# Side chain by side chain: a minibinder for SutR

The target is SutR, an HTH-type transcriptional regulator from Pseudomonadota.

Target sequence: MNSPLPDPSIAIATRLRIEREARGWSLGDLADKSGVSKAMISKIERCEASPTATILGKLSGAFGLQLSMLLALAERTGERLSKADSQSVWVDPETGYERRVVSPRNGTMLEMVQVTLPAGVRVEYPASAFVFQHQQIWVLEGTLTFHEGETTHVLEHGDCLQLGLPAACAFHNATDVPCVYVVALIRR

Starting minibinder: SEEREYLIYLIERMKQVVQEKMAAGETDEETLQKLKSKFMYAFKAVKEYAKDNPEISDVADEMVDKVDDAESHDELEEAFDNALKRLR

Co-folded model of the target and the binder:
């Protein structure tokens, strides 16, 4: 039996505190930068609240990270092999948004995460979440409506999109079936 | 720095976009304004993200103004070339 990964809520809380403290930010500073209340941030860091994907997206954006990367940083393996049955899966309790860490989290700049976006679910990110990185979206199942600034991309099974210049984005499953895609990204 | 290298990369990509539009004959005013809007928004995001690094944020802020002032695809390319020369 594979060793279980750490409780994702604790790992997320720890990573949020590490990223905030590394920048010298108070809880108030992070609240101002993210638009998430100080009280909510405090509860999340103490593991007293389970943040939604939207809240985590706002927090990750304040750090200049996409949600998938913030979650990947919360896990540290050091290994070069990531076995499927040992991969961490996080599920947003409000929406059912599901994220699977595919790449070994070992400090390299290349990361891959697989997302299952339930029917009707929409996750938004500010442009700052996309600076200092290169990203591609590869759809494995279903249809992803990706809003990139004022451009809308409808990505079908097998389509792969190289993201353009930093822009406010939204990942939206406008269909009535689940959508599965991979985010592959390199951080600069 | 990695931030400087990213800014160089970003500007090189913008320049490539301008060159592709010119090569395709898409040099009308509407295309120019769409490019300017897209480029300015990207530089504003860099400025906001790097506001604690004045070396990067000041260049990004200057590029917002240079892009806004450009009246042609050629002027955009010149602004990008000047910025690249400064950064390299």
């Amino acid at each position: 039996m594979n060793s279980p990964l750490p409780d994702p809520s604790i790992a997320i809380a720890t990573r949020l505190r590490i990223e905030r403290e590394a920048r010298g930010w108070s809880l108030g500073d992070l609240a101002d930068k993210s638009g998430v209340s100080k009280a909510m941030i405090s509860k999340i860091e103490r593991c007293e609240a389970s943040p939604t994907a939207t809240i985590l997206g706002k927090l990750s954006g304040a750090f200049g990270l996409q949600l998938s990367m913030l979650l990947a940083l919360a896990e540290r393996t050091g290994e070069r092999l990531s076995k499927a049955d040992s991969q961490s899966v996080w599920v947003d309790p409000e929406t059912g948004y599901e994220r699977r860490v595919v790449s070994p989290r070992n400090g390299t700049m290349l990361e891959m995460v697989q997302v299952t976006l339930p029917a009707g679910v929409r996750v938004e990110y500010p442009a700052s979440a996309f600076v200092f990185q290169h990203q591609q979206i590869w759809v494995l199942e279903g249809t992803l409506t990706f809003h990139e600034g004022e451009t809308t991309h409808v990505l079908e099974h097998g389509d792969c999109l190289q993201l353009g210049l930093p822009a406010a984005c939204a990942f939206h499953n406008a269909t009535d079936v689940p959508c599965v895609y991979v985010v592959a990204l390199i951080r600069r | 720095s990695e931030e400087r290298e990213y800014l160089i990369y970003l500007i090189e990509r913008m320049k490539q976009v301008v060159q592709e539009k010119m090569a395709a004959g898409e040099t009308d005013e509407e295309t120019l304004q769409k490019l300017k809007s897209k480029f300015m928004y990207a530089f504003k995001a860099v400025k906001e993200y790097a506001k604690d690094n004045p070396e990067i944020s000041d260049v990004a802020d200057e590029m917002v103004d240079k892009v806004d002032d450009a009246e042609s695809h050629d002027e955009l390319e010149e602004a990008f070339d000047n910025a690249l020369k400064r950064l390299r």

Every structure and binding outcome here is a computed prediction, and none comes from an experiment.

## Around the target's L165

Which way does L10I move binding? Down, according to the prediction. In the starting design, our first reference, L10 on binder helix 1 rests against the target's loop residue L165. Isoleucine is just as greasy but branches closer to the backbone, which may spoil the fit. The variant has no reliable pose in which to check that.

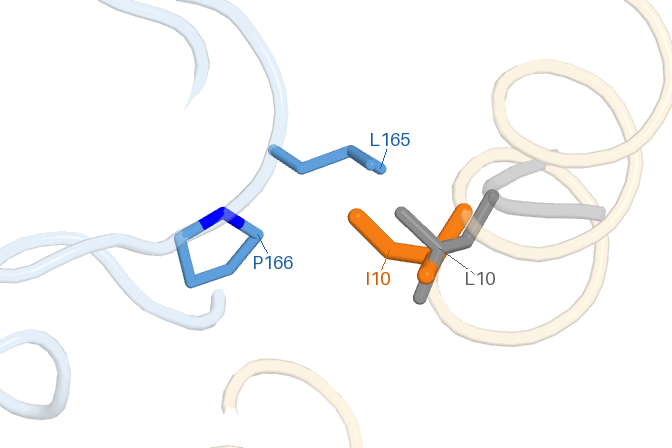
L10I beside target L165 and P166, with the old side chain in gray, the new one in orange and target residues in blue. These views use one predicted model apiece and draw its polar contacts as dashes; the text goes by what most predictions agree on, which may be fewer bonds.

Is L10F bad news for binding? Yes, predicted binding suffers. An aromatic ring replaces the leucine that meets target L165, and the binder's placement becomes uncertain. Taken with isoleucine, this suggests that shape matters here as well as hydrophobicity.

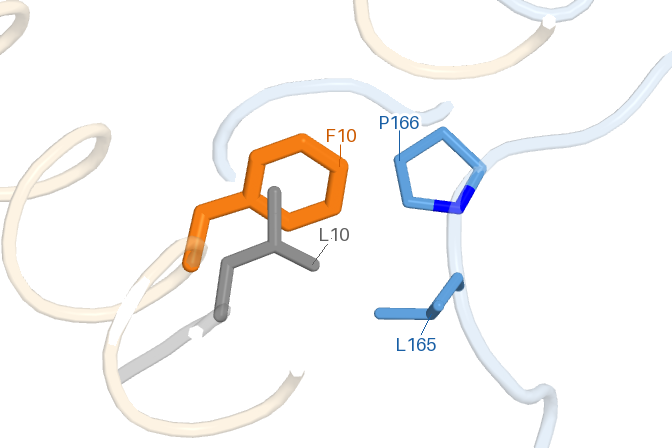
L10F with target L165 and P166.

Does K38A strengthen the binder's hold? No, the modelled hold weakens. K38, on binder helix 2, also leans on target L165, presumably through the hydrocarbon stretch of its side chain. Alanine lacks that reach, though the variant's own contacts cannot be read with confidence.

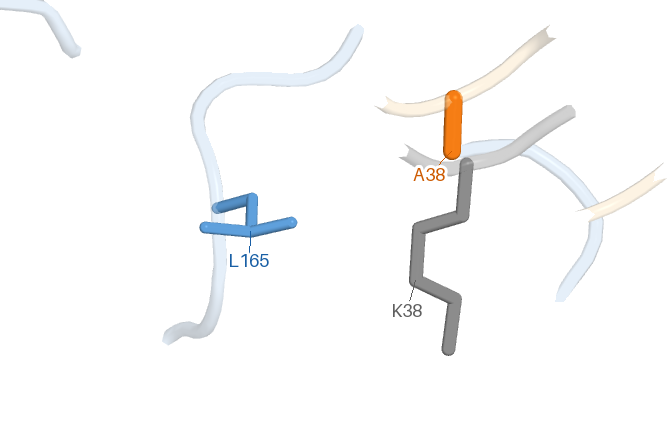
K38A with target L165.

What does M14W do to binding? Computed binding deteriorates. M14 on binder helix 1 is another partner of target L165. A rigid indole may not fit where flexible methionine does, but no dependable pose emerges to show it.

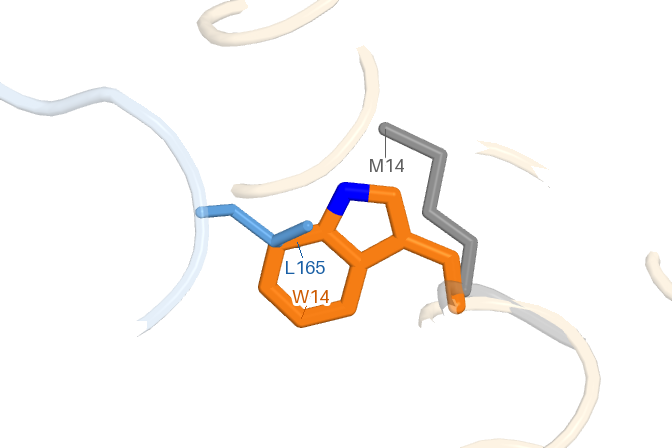
M14W near target L165, with the variant overlaid on the reference pose.

## Along the target's V131, F132 and R188

Is Y49M bad news? No, good news: predicted binding rises. Y49 on binder helix 2 lies against target V131 and F132, and methionine keeps both while adding S128, perhaps because it can bend along the surface. Elsewhere, binder E2 gains a salt bridge to target R188, and binder K38 leaves target L165. This variant becomes the reference.

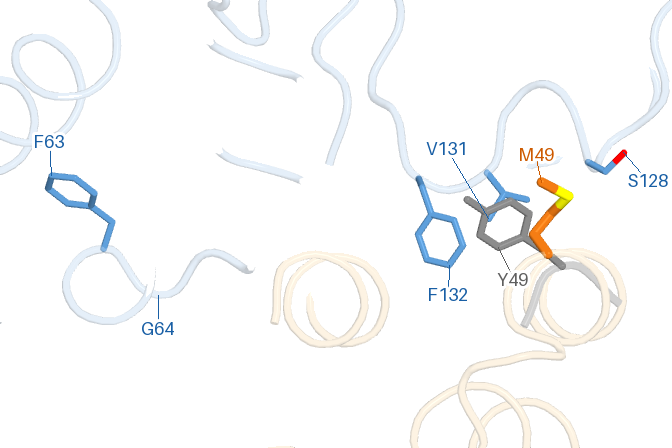
Y49M among target residues including S128, V131 and F132.

Do Y6L and M49F together tighten the grip? No, it is predicted to get far weaker. In the reference, Y6 on binder helix 1 spans target V131, F132, H134 and R188. The pair removes that broad ring and puts a rigid one back at binder position 49. The resulting pose is unreliable, and the blame cannot be divided.

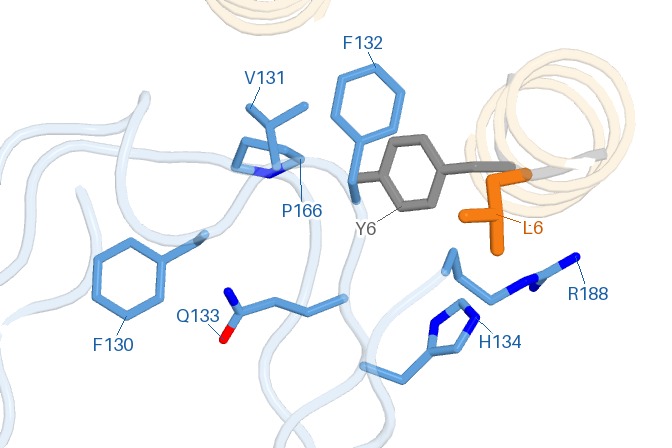
Y6L overlaid on the reference pose, near target V131, F132, H134 and R188.

Where does E5P take binding? Steeply downward in the model, with no trustworthy pose. Binder E5 only grazes target R188, so that contact hardly explains the drop. More likely, proline disturbs helix 1 right beside Y6, since it cannot donate a backbone hydrogen bond.

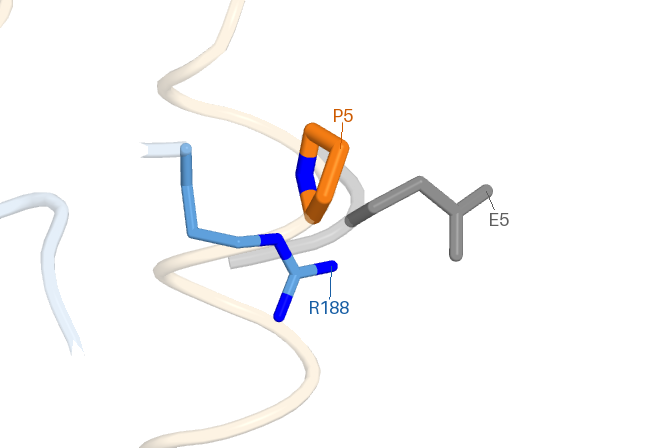
E5P overlaid on the reference pose, near target R188.

Do Y6N and Y9K spell trouble? Yes, predicted binding suffers badly, and the binder has no clear placement. Along with the Y6 ring goes that of binder Y9, which sits against target H134. A small amide and a flexible, charged chain are probably poor substitutes for this aromatic surface, though their effects are not separated.

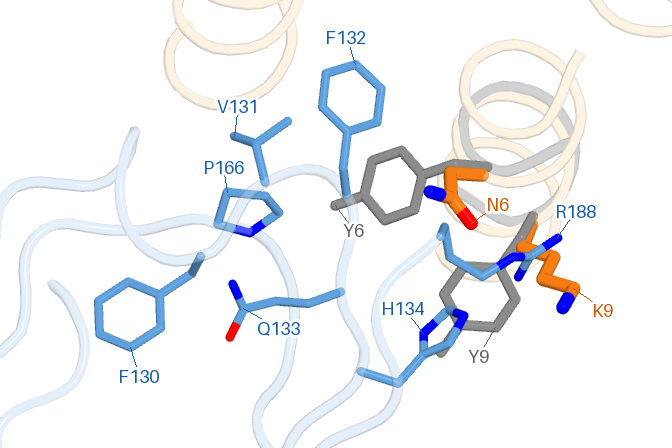
Y6N and Y9K overlaid on the reference pose, near target V131, F132, H134 and R188.

Does Y6T alone strengthen binding? No, computed binding gets far weaker, and the pose is again uncertain. This time the loss belongs to binder position 6. Threonine keeps a hydroxyl but seems much too short to cover target V131, F132, H134 and R188 as tyrosine does.

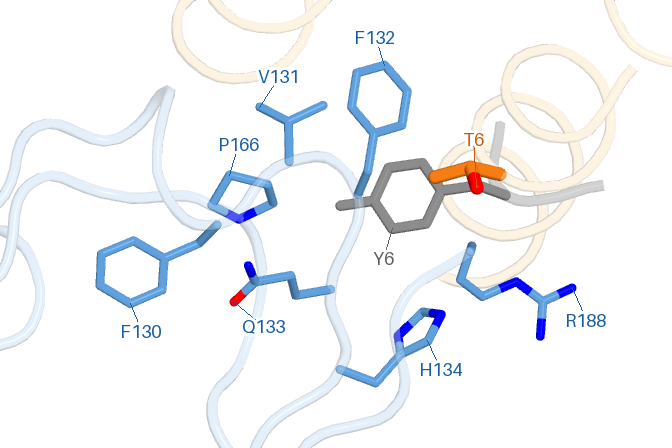
Y6T with target F130 through H134, P166 and R188.

## Beside the target's A127 and A167

How does binding respond to Y41T? It improves greatly in the prediction, and T41 joins M49 in the reference. Y41 on binder helix 2 presses on target A127 and A167, whereas threonine only brushes those two and P166. Lighter contact does not by itself explain the gain. One possibility is that the bulky ring crowds this spot, and a smaller residue lets the rest of the binder seat better.

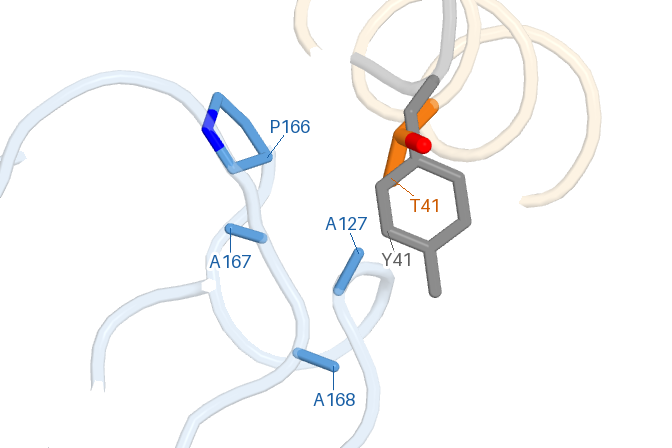
Y41T with target A127, P166, A167 and A168.

## Back at the target's V131 and F132

Is Y6G bad for binding? Yes, modelled binding suffers heavily. Tyrosine covers target V131, F132 and H134 in this reference, while glycine scarcely reaches F132 and R188. Binder L10 and A50 also lose their respective contacts with target L165 and F132. Binder Y9 now meets target R188, and binder R13 hydrogen-bonds to the backbone of target G164, but these additions evidently fall short. Glycine may loosen the helix as well.

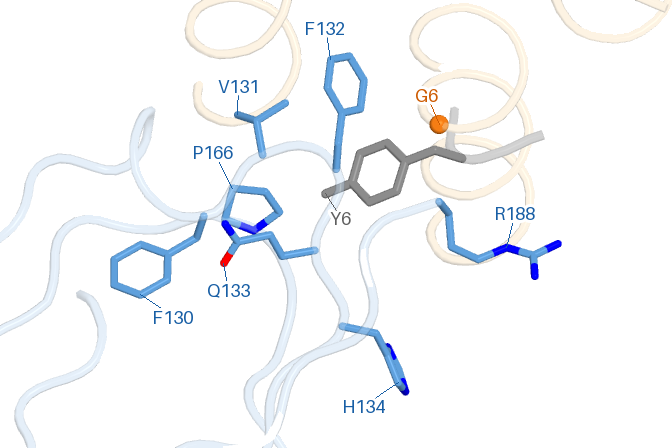
Y6G with target F130 through H134, P166 and R188.

Do Y6F and M49N give a firmer hold? No, the predicted hold is far weaker. Phenylalanine retains target V131, F132 and H134 and adds R188. Asparagine keeps methionine's partners and adds a hydrogen bond to the backbone of target S128, so the contacts do not account for the loss. A polar amide may be costly to bury against target V131 and F132, or the tyrosine hydroxyl may matter.

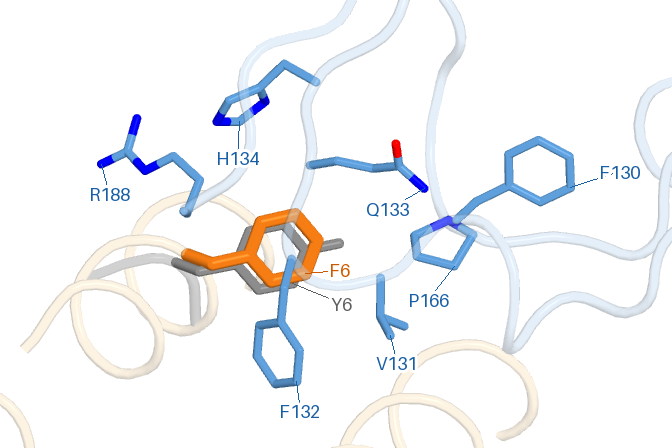
Y6F with target F130 through H134, P166 and R188.

## From the target's R188 across to L165

In which direction do Y9E and V17M shift binding? Upward, by the prediction. Binder position 9 trades its contact with target H134 for a salt bridge to the positively charged R188. Farther along helix 1, V17 has no consistent partner, but the longer methionine reaches target L165. Either mutation could supply the gain, and both enter the reference.

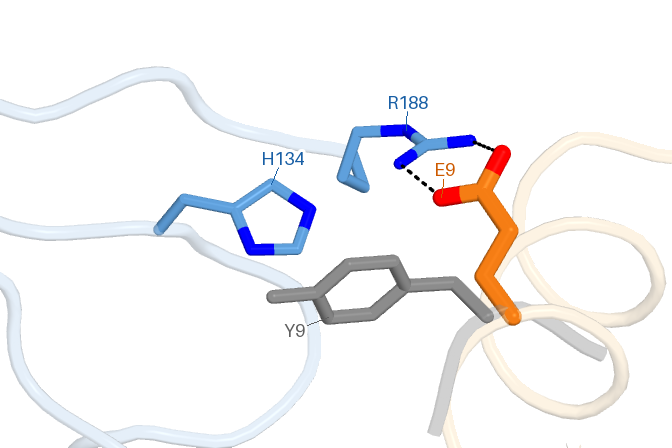
Y9E with target H134 and R188.

Are M17E and E48H bad news? No, the news is neutral: predicted binding stays about level, and the reference stands. Glutamate at binder position 17 only skims target L165, while binder K38 returns to that leucine and may compensate. Position 48 on helix 2 makes glancing contact with target S128 before and after. The M17 contact appears dispensable, at least in this combination.

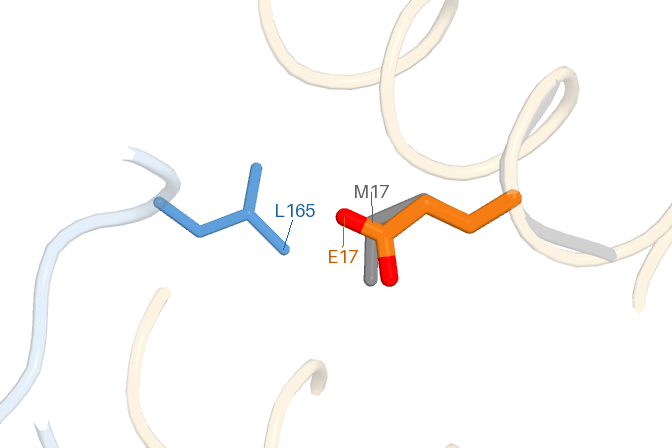
M17E near target L165, with the reference binder overlaid on the new pose.

Do E3S and Y6L strengthen the hold? No, computed binding gets far weaker. On binder helix 1, serine keeps only a trace of E3's contact with target F132, and leucine holds F132 and R188 but gives up V131 and H134. Binder E2 loses its salt bridge and binder M49 leaves target S128, although binder V46 picks up F132. The result fits a need for the Y6 ring, but E3S may contribute.

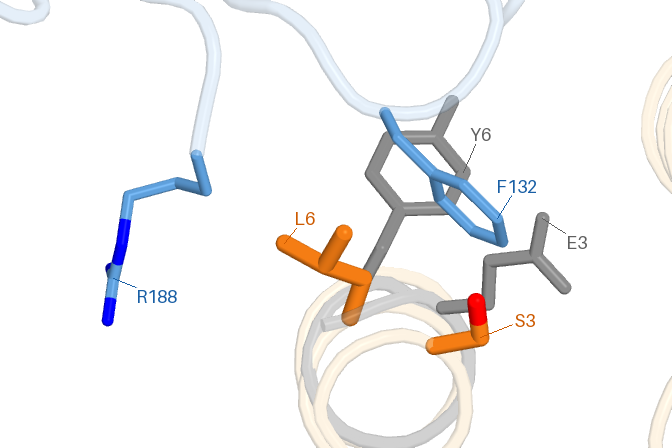
Y6L and E3S near target F132 and R188, with the reference binder overlaid on the new pose.

What happens to binding with E9W and A42M? It deteriorates sharply in the model. Tryptophan swaps the salt bridge with target R188 for contact with H134 and L165, and position 42 on binder helix 2 shifts from target P166 to L165. Binder A45 gains target S128, but binder M14, M17 and F39 all lose L165. The two larger side chains seem to displace the group already gathered around that leucine.

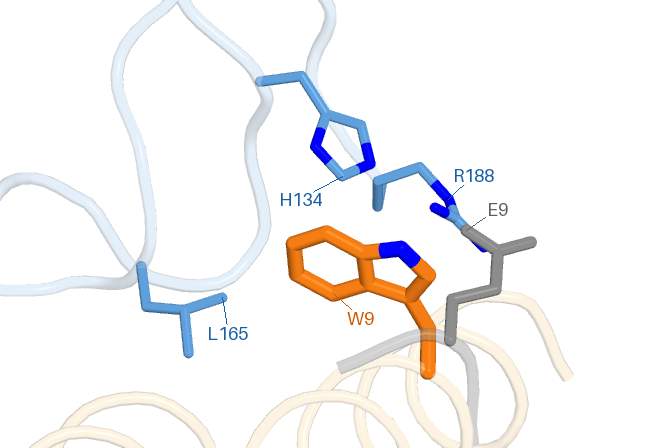
E9W with target H134, L165 and R188.

## What SutR wants from a binder

The best design of the series carries Y9E, V17M, Y41T and Y49M. It is predicted to bind far better than the start, with a confidently modelled interface.

Final sequence: SEEREYLIELIERMKQMVQEKMAAGETDEETLQKLKSKFMTAFKAVKEMAKDNPEISDVADEMVDKVDDAESHDELEEAFDNALKRLR

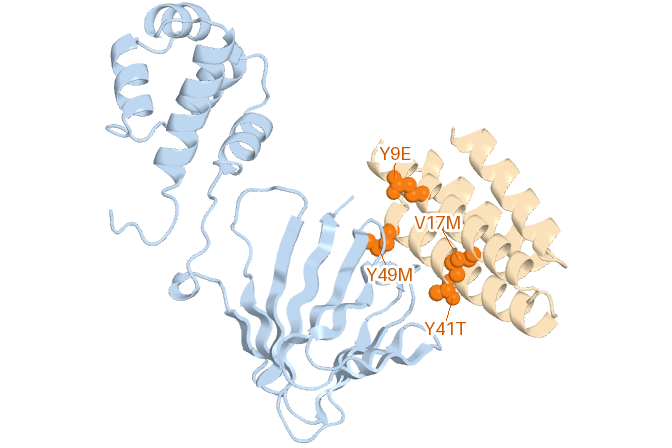
The final complex, with the target in pale blue, the binder in pale orange and side chains that differ from the start as orange spheres.

The predictions favor tyrosine at binder position 6, spread across target V131, F132, H134 and R188. Every variant that replaces it fares far worse, though only threonine and glycine are tested alone. On the same patch, they favor flexible, nonpolar methionine at binder position 49, with E3 and V46 alongside. Acidic residues at binder positions 2 and 9 pair with target R188, although E9's benefit is seen only together with M17.

Around target L165, the favored design gathers binder R13, M14, M17 and F39 and retains L10 and K38. Near target A127 and P166, it keeps things small, with binder T41, A42 and A45. The predictions argue against extra bulk around target L165, a large ring at binder position 41, and proline within helix 1.